# An antibody Fv against a cyanobacterial putative transcriptional regulator

The Fv covered a largely helical surface of a putative transcriptional regulator from Cyanophyceae, where exposed leucine and tyrosine side chains lay among charged residues and adjoining loops. All structures and all judgments about binding were computed, not measured.

Target sequence: MKKMYCRLAVLMAEKDPQLSQRQLAEDTKLGVTTINRLFRNDFSRVDTHTIETLCLYFRCEIGDLFVLRKVE

Starting design: VH: EVQLVESGGGLVQPGGSLRLSCAASGFTDDFDYFHWVRQAPGKGLEWVASIIDYTDFAYYADSVKGRFTISADTSKNTAYLQMNSLRAEDTAVYYCARAESTKLLGGFTYWGQGTLVTVSS VL: DIQMTQSPSSLSASVGDRVTITCRASQSVKYRLAWYQQKPGKAPKLLIYSATKLASGVPSRFSGSRSGTDFTLTISSLQPEDFATYYCQQAFRFPDTFGQGTKVEIK

Co-folded model of the target and the binder:
């Protein structure tokens, strides 16, 4: 079964290995809980504002942030 | 019709301050960077600062870091550049710019006409 | 910081000539490169985005290409209105550095 996978952890590490989830939340004005759930891939919904803001922050397309991955 | 209009340029003494404004109109998307780019007389383009207009997230060129502050007011669709401790080398035409939202990985589609800042005794 | 090195700094060409301007990035910027045209007293105008894509309203005689960290702007048949200075800009990582410019003069 393929499941949506958020590459937030990868994008954070590529931008700045010392970038924390708390700093990201502060920089983007997104909730720390929202960031944490995306980081852990523990989510069932994502609002458009969150997607847009993260794509602007990381200067990426939606397909760089979210991909489909096979899960066992 | 998309339009960017800069204002606030002028003559100022070294060590002085100016605040530039960039008023945006006609944009259908609210989610993008405002950028400031400057050009000294007879010289090339230099990126100065960028902000995501509804956040506090801003980046600065090393040459202006600590002296300039970029901000935005989303209710007025306007970005600002507060320039403090001005130096002669800050003399330039200051442009504001934005990308088209569908071209996030692209360049700046929209530019204002620029506002001249002259820093001279 | 990513440095963008443009060449040549200036050139002279005749109407109808094929003109090539190059830009080299000091490290990979993937396809996040733009080309601008600037005429005296005017704001820059976007020509090419994402290294190879023609901006809206730009004549098809302009094209962009990428080979690794080397980027090329080509004008297939130079026209009198193409007298201008051309800049590349990377938009991969702040600071969004520009090349130093290439002035194209029409003979």
């Amino acid at each position: 079964m393929k499941k949506m996978y958020c590459r937030l952890a990868v994008l954070m590490a590529e931008k700045d290995p010392q970038l924390s989830q708390r700093q990201l939340a502060e920089d983007t004005k997104l909730g720390v809980t929202t960031i944490n759930r995306l980081f852990r891939n523990d989510f069932s919904r994502v609002d458009t504002h969150t997607i847009e803001t993260l794509c602007l922050y990381f200067r990426c397309e939606i397909g760089d942030l979210f991909v489909l991955r096979k899960v066992e | 019709e998309v339009q960017l209009v800069e204002s606030g340029g002028g003559l100022v003494q070294p060590g002085g301050s100016l605040r530039l404004s960039c008023a945006a109109s006609g944009f259908t998307d609210d989610f993008d960077y405002f950028h400031w780019v400057r050009q000294a007389p007879g010289k090339g383009l230099e990126w100065v600062a960028s902000i995501i207009d509804y956040t506090d997230f801003a980046y600065y060129a090393d040459s202006v870091k600590g002296r300039f502050t970029i901000s935005a007011d989303t209710s007025k669709n306007t970005a600002y550049l507060q320039m403090n401790s001005l130096r002669a080398e800050d003399t330039a035409v200051y442009y504001c710019a934005r990308a088209e939202s569908t071209k996030l990985l692209g360049g700046f589609t929209y530019w204002g006409q620029g506002t001249l800042v002259t820093v001279s005794s | 910081d990513i440095q963008m090195t443009q060449s040549p700094s200036s050139l002279s060409a005749s109407v109808g000539d094929r003109v090539t301007i190059t830009c080299r990035a000091s490290q990979s910027v993937k396809y996040r490169l733009a080309w601008y045209q600037q005429k005296p007293g005017k704001a820059p105008k976007l020509l090419i985005y994402s290294a190879t894509k023609l901006a809206s309203g730009v004549p098809s005689r302009f094209s962009g290409s990428r080979s690794g960290t080397d980027f090329t702007l080509t004008i297939s048949s130079l026209q009198p209105e193409d007298f201008a200075t051309y800049y590349c800009q990377q938009a991969f990582r702040f600071p969004d550095t520009f090349g130093q410019g290439t002035k194209v003069e029409i003979k």

Binder residues carry HC (heavy chain) or LC (light chain), and unprefixed residues belong to the target. Numbering is sequential along each chain. Each candidate was compared with the reference, the best design up to that point.

## The heavy-chain loops around Thr28 and Leu56

As a variant of the starting design, HC T55L/F57V/S101H was a stronger predicted binder and became the reference. In CDR-H2, HC Leu55 reached Lys29 as well as the threonine's partner Thr28, while HC Val57 kept the phenylalanine's contacts with Asp27 and Tyr57. HC position 101 had no steady contact before or after. Extra nonpolar coverage may have helped, but no edit was isolated.

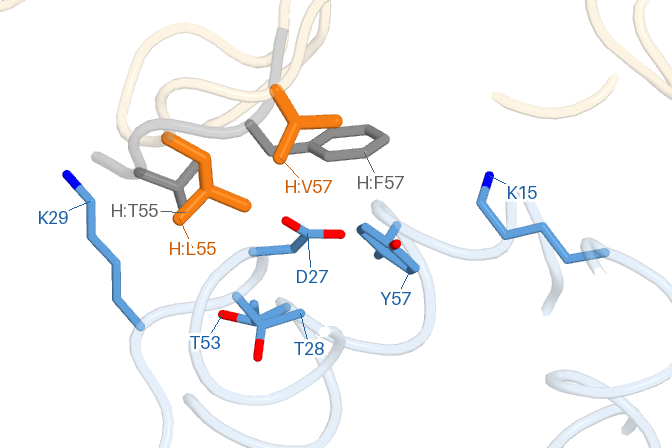
HC T55L/F57V near Asp27, Thr28, Lys29 and Tyr57, with old side chains gray, new ones orange and target residues blue. Only one of the repeated predictions is pictured each time, with dashes for its possible hydrogen bonds; the discussion ignores those that don't recur across predictions.

When HC L55H/L105E and LC R32K were made, predicted binding fell sharply. In the reference, HC Leu105 of CDR-H3 lay against Arg59, Cys60 and Glu61, and LC Arg32 bonded to Asp64 and the Arg59 backbone. The candidate could not be placed reliably, so repulsion between the new glutamate and Glu61 is only a possibility.

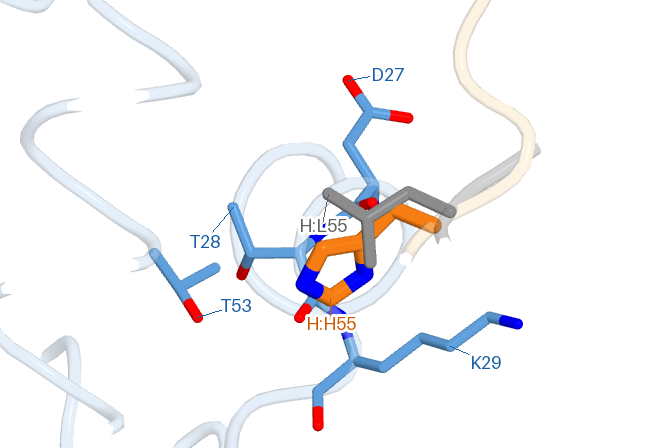
HC L55H, laid onto the reference pose, near Asp27, Thr28, Lys29 and Thr53.

The binder was changed by HC Y33W in CDR-H1, and a predicted enhancement followed, making this the reference. The tryptophan preserved the hydrogen bond to the Leu56 backbone and the contact with Arg59, while other packing shifted from Leu56 to Tyr57. Farther away, LC Lys30 gained a salt bridge to Glu14, so the benefit may have included a wider adjustment of the interface.

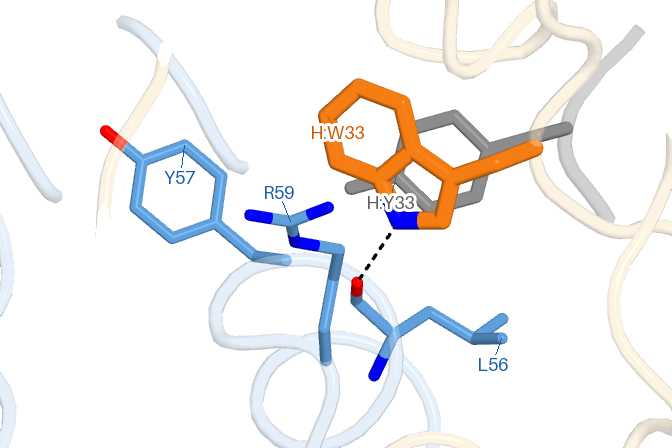
HC Y33W beside Leu56, Tyr57 and Arg59.

HC I52Y made a much weaker predicted binder than the reference. The isoleucine in CDR-H2 had rested on Leu56, and the tyrosine variant had no dependable binding geometry. A large ring probably did not fit there.

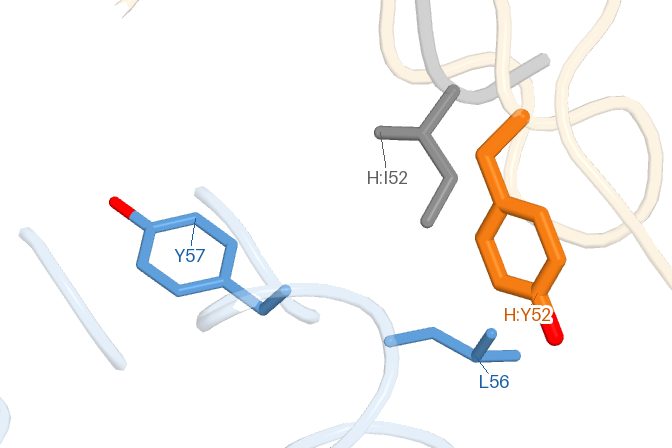
HC I52Y beside Leu56 and Tyr57.

## The light chain at Glu14 and Arg59

With LC F92H in CDR-L3, predicted binding went down. The phenylalanine had packed against Glu14, whereas histidine only grazed Glu14 and Arg59, and LC Arg32 lost its hydrogen bond to the Phe58 backbone. The smaller, more polar ring seemingly covered this spot less well.

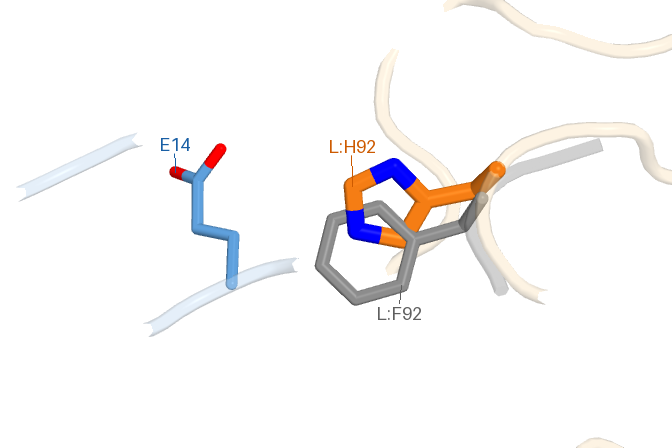
LC F92H beside Glu14.

The edits HC T102L and LC R32K/D96S brought a large predicted impairment. HC Thr102 had made no steady contact, but LC Arg32 had bonded to the Phe58 and Arg59 backbone, and LC Asp96 had formed a salt bridge with Arg59. No trustworthy pose emerged. Serine cannot supply that countercharge, which is one plausible cause.

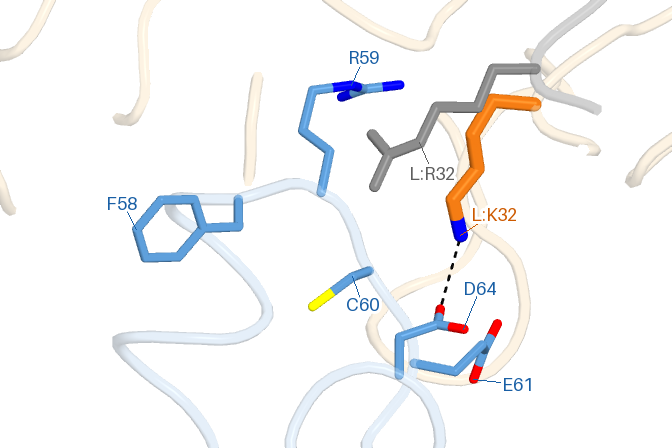
LC R32K near Phe58, Arg59, Glu61 and Asp64.

The candidate carrying HC F31K/I52L and LC A91Y was a stronger predicted binder and became the reference. HC Lys31 skimmed Leu56 as the phenylalanine had, HC Leu52 maintained the packing on Leu56, and LC Tyr91 retained a hydrogen bond from its backbone to Arg59. LC Arg32 no longer crowded the like charge of Arg59, which may have helped. The edited residues' own contacts did not explain the gain.

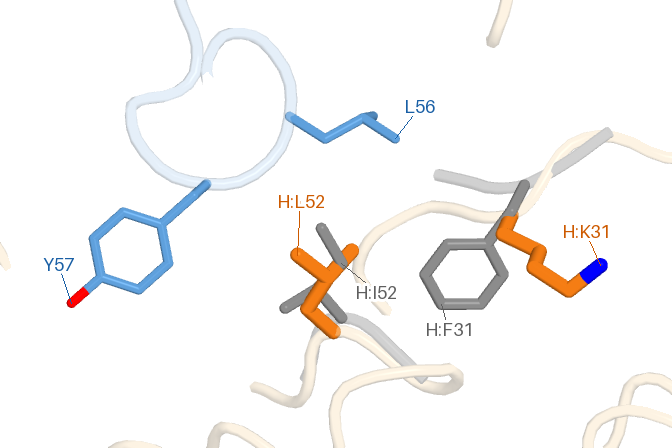
HC F31K/I52L near Leu56 and Tyr57.

## The patch from Thr53 to Glu61

When HC D29S/W33Y/Y54I was made, predicted binding stayed about level, and the reference was kept. HC Tyr33 bonded to the backbone of Tyr57 instead of Leu56 and still touched Arg59. HC Ile54 gave up the tyrosine's hydrogen bonds to Thr53 and Lys29, and HC position 29 remained out of steady contact. New packing of HC Leu55 on Tyr57 and HC Tyr59 on Lys15 may have compensated.

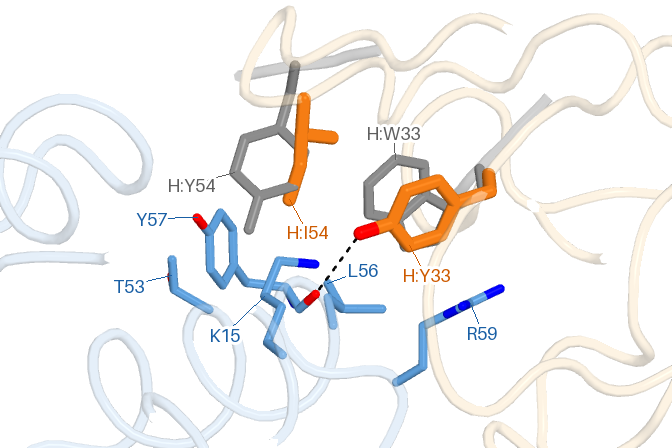
HC W33Y/Y54I near Thr53, Leu56, Tyr57 and Arg59.

The binder was changed by HC L52D/L55I/L105V, and severe impairment was predicted. The three leucines had covered Leu56, Thr28 with Lys29, and Cys60 with Glu61, respectively. The candidate's placement was uncertain. Burying aspartate against Leu56 would likely be costly, though the two β-branched replacements could also have contributed.

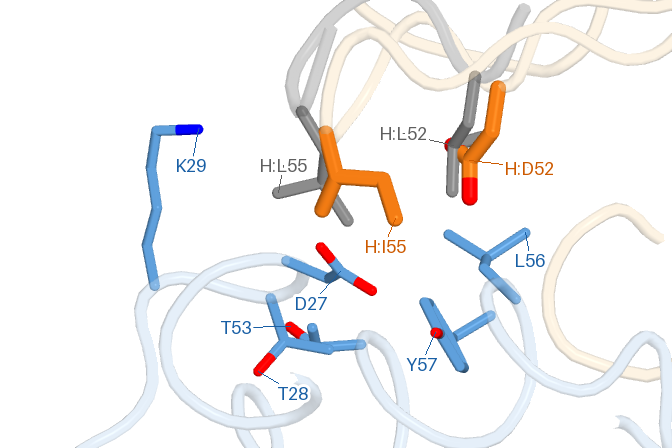
HC L52D/L55I near Thr28, Lys29, Leu56 and Tyr57.

As a variant of the reference, HC L104T was predicted to bind about equally well, and it was not carried forward. This CDR-H3 position lost its contacts with Cys55 and Cys60, while HC His101 settled against Leu56. The leucine's packing appeared dispensable or replaceable.

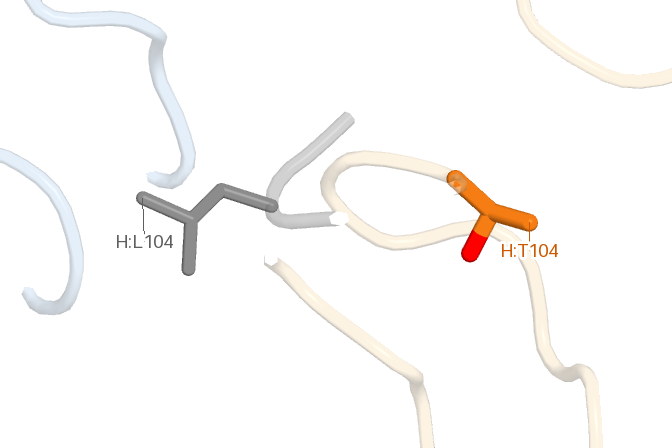
HC L104T, with the old binder laid onto the new pose and no target residue near enough to draw.

With HC V57Y and LC R32V/Y91Q, modelled binding went down. HC Tyr57 kept the valine's packing and added a hydrogen bond to the target's Tyr57, and LC Gln91 preserved the backbone bond to Arg59. However, LC Val32 lost the arginine's hold on the Arg59 backbone, HC Tyr59 its bond to Lys15, and HC Leu105 its contact with Glu61. Those losses may have outweighed the new bond.

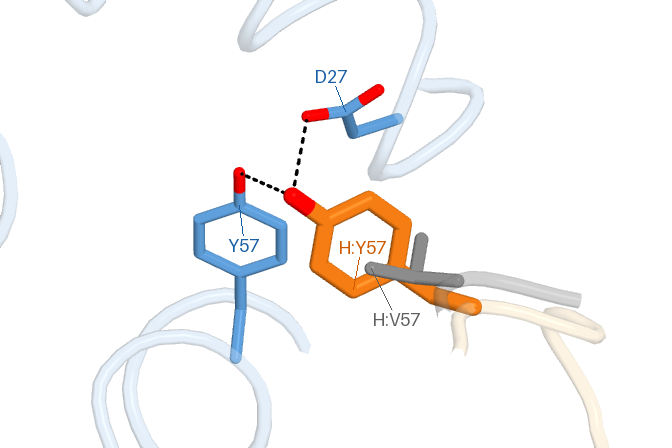
HC V57Y beside the target's Asp27 and Tyr57.

## The Glu14 and Lys15 edge, with CDR-H1

The edits LC K30H/Y91E/F94D led to a large predicted impairment. LC Asp94 formed a salt bridge with Lys15 but abandoned the phenylalanine's packing on Arg59. LC His30 lost the salt bridge to Glu14, and LC Glu91 scarcely reached Arg59, its backbone bond gone. The new ion pair apparently could not repay these losses.

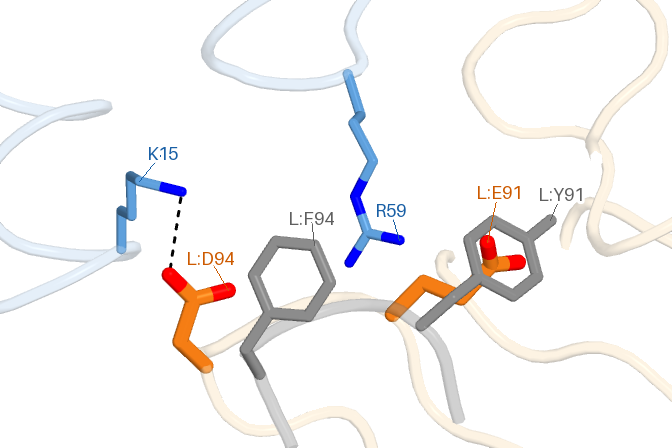
LC Y91E/F94D near Lys15 and Arg59.

Combining HC W33Y/Y54I with LC V29I/R32D gave a stronger predicted binder, which became the reference. In CDR-L1, LC Asp32 traded the bond to the Arg59 backbone for a salt bridge with Lys15, and LC Phe92 and LC Arg93 also closed onto Lys15. LC position 29 still made no steady contact. HC Tyr33 again switched to the Tyr57 backbone, and HC Ile54 only brushed the target. The same HC pair had appeared in a neutral candidate, which suggests, without proving, that the gain arose around Lys15.

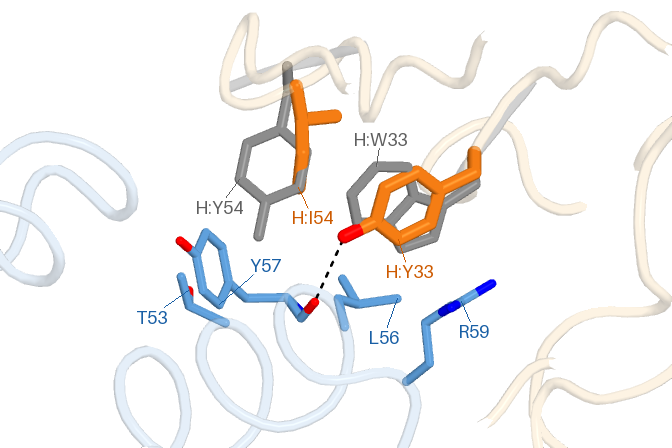
HC W33Y/Y54I beside Thr53, Leu56, Tyr57 and Arg59.

When HC D32F/F34M and LC K30N were made, predicted binding dropped steeply. LC Asn30 lost the salt bridge to Glu14. Neither HC position touched the target steadily before or after, yet HC Tyr33 between them lost its grip on Tyr57 and Arg59. A reshaped CDR-H1, the missing charge pair or both could have been responsible.

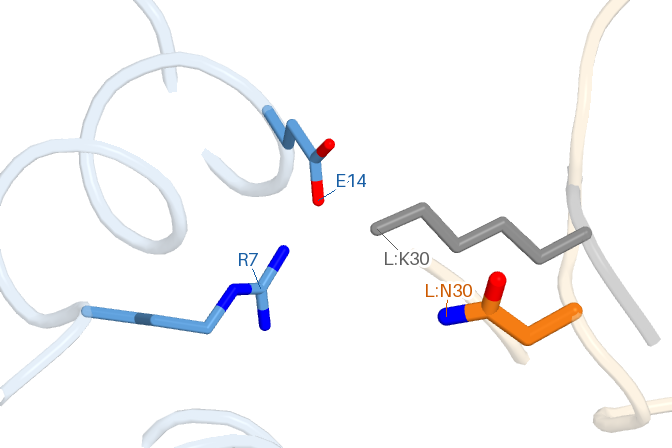
LC K30N near Arg7 and Glu14.

## CDR-H3 and the surrounding loops

The binder was changed by HC E100D/T109N and LC A55H, with essentially no net effect predicted, and the reference stood. None of these positions engaged the target steadily in either design, although HC Leu104 picked up a contact with Cys60.

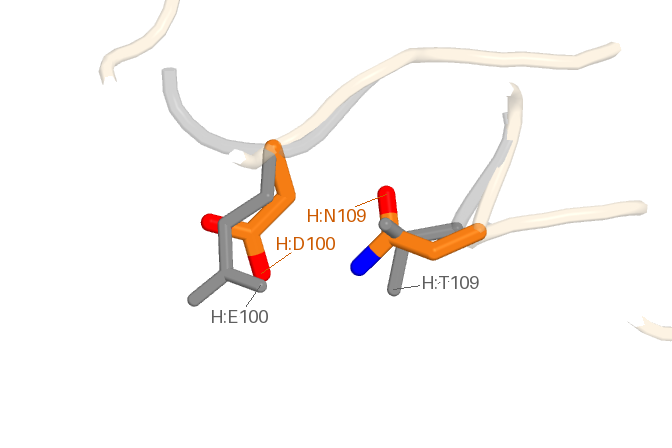
HC E100D/T109N, with no target residue near enough to draw.

As a variant of the reference, HC L55I/V57A/L104M with LC R93I was a far weaker predicted binder. HC Ala57 no longer reached Asp27 or Tyr57. LC Ile93 stayed on Lys15 but lost Pro17 and the hydrogen bond to the Glu14 backbone. HC Ile55 shifted from Thr53 toward Asp27 and Tyr57, HC Met104 found Leu56, and new salt bridges formed elsewhere, but these apparently could not replace what was lost.

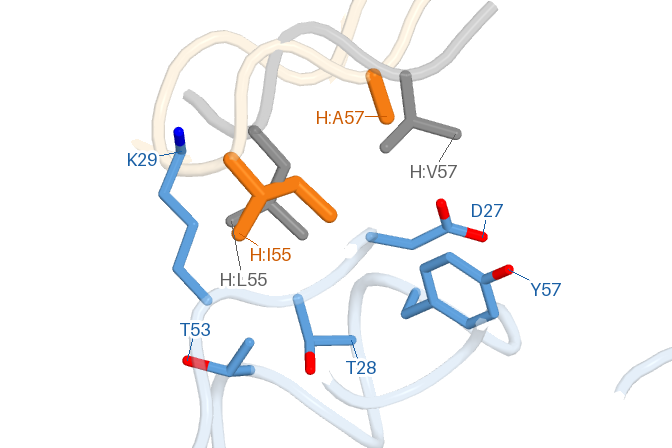
HC L55I/V57A near Asp27, Thr28, Thr53 and Tyr57.

With HC Y33F/L52T/L105P and LC D96T, predicted binding fell a long way, and no reliable complex was obtained. The edits removed the hydroxyl of HC Tyr33, the likely donor to the Tyr57 backbone, and the charge that paired LC Asp96 with Arg59. They also replaced the leucines covering Leu56, Arg59 and Cys60. Any of these could have mattered.

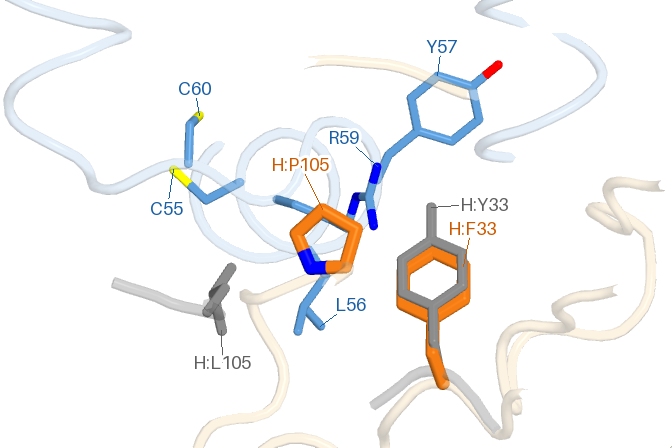
HC Y33F/L105P, laid onto the reference pose, near Leu56, Tyr57, Arg59 and Cys60.

## The whole interface

The best design carried HC F31K/I52L/Y54I/T55L/F57V/S101H and LC V29I/R32D/A91Y. It was predicted to bind far better than the starting design, with a confidently modelled interface.

Final design: VH: EVQLVESGGGLVQPGGSLRLSCAASGFTDDKDYFHWVRQAPGKGLEWVASILDILDVAYYADSVKGRFTISADTSKNTAYLQMNSLRAEDTAVYYCARAEHTKLLGGFTYWGQGTLVTVSS VL: DIQMTQSPSSLSASVGDRVTITCRASQSIKYDLAWYQQKPGKAPKLLIYSATKLASGVPSRFSGSRSGTDFTLTISSLQPEDFATYYCQQYFRFPDTFGQGTKVEIK

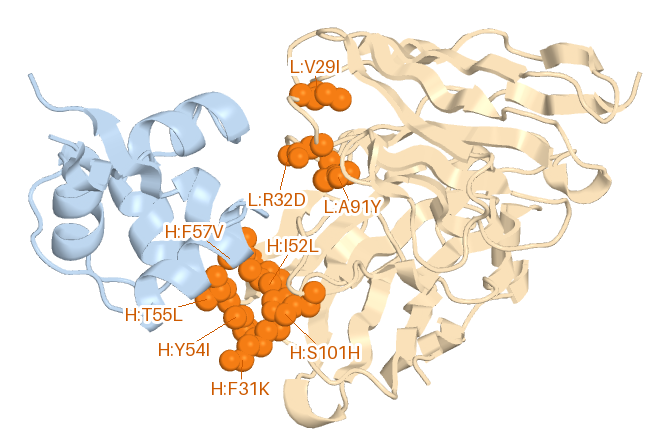
The final complex, with the target pale blue, the binder pale orange and side chains that differ from the start as orange spheres.

On the heavy chain, the predictions favored aliphatic packing: HC Leu52 on Leu56, HC Leu55 on Thr28 and Thr53, HC Val57 on Asp27 and Tyr57, and HC Leu105 on Arg59 and Cys60. At HC position 33 they favored an aromatic residue able to donate a hydrogen bond to the target backbone. Tryptophan won the only direct comparison, although the best design had tyrosine. HC positions 54 and 104 appeared more tolerant.

On the light chain, they favored holding Arg59 with the charge of LC Asp96, the ring of LC Phe94 and the backbone of LC Tyr91. Glu14 and Lys15 were best met by the opposite charges of LC Lys30 and LC Asp32, supported by packing and hydrogen bonds from LC Phe92 and LC Arg93.

The predictions argued most clearly against tyrosine at HC position 52 and histidine at LC position 92, each tested alone. Combined edits gave less certain warnings against polar residues at HC position 52, replacing HC Leu55 or HC Leu105, altering the neighbors of HC Tyr33, and removing the charge of LC Lys30 or LC Asp96.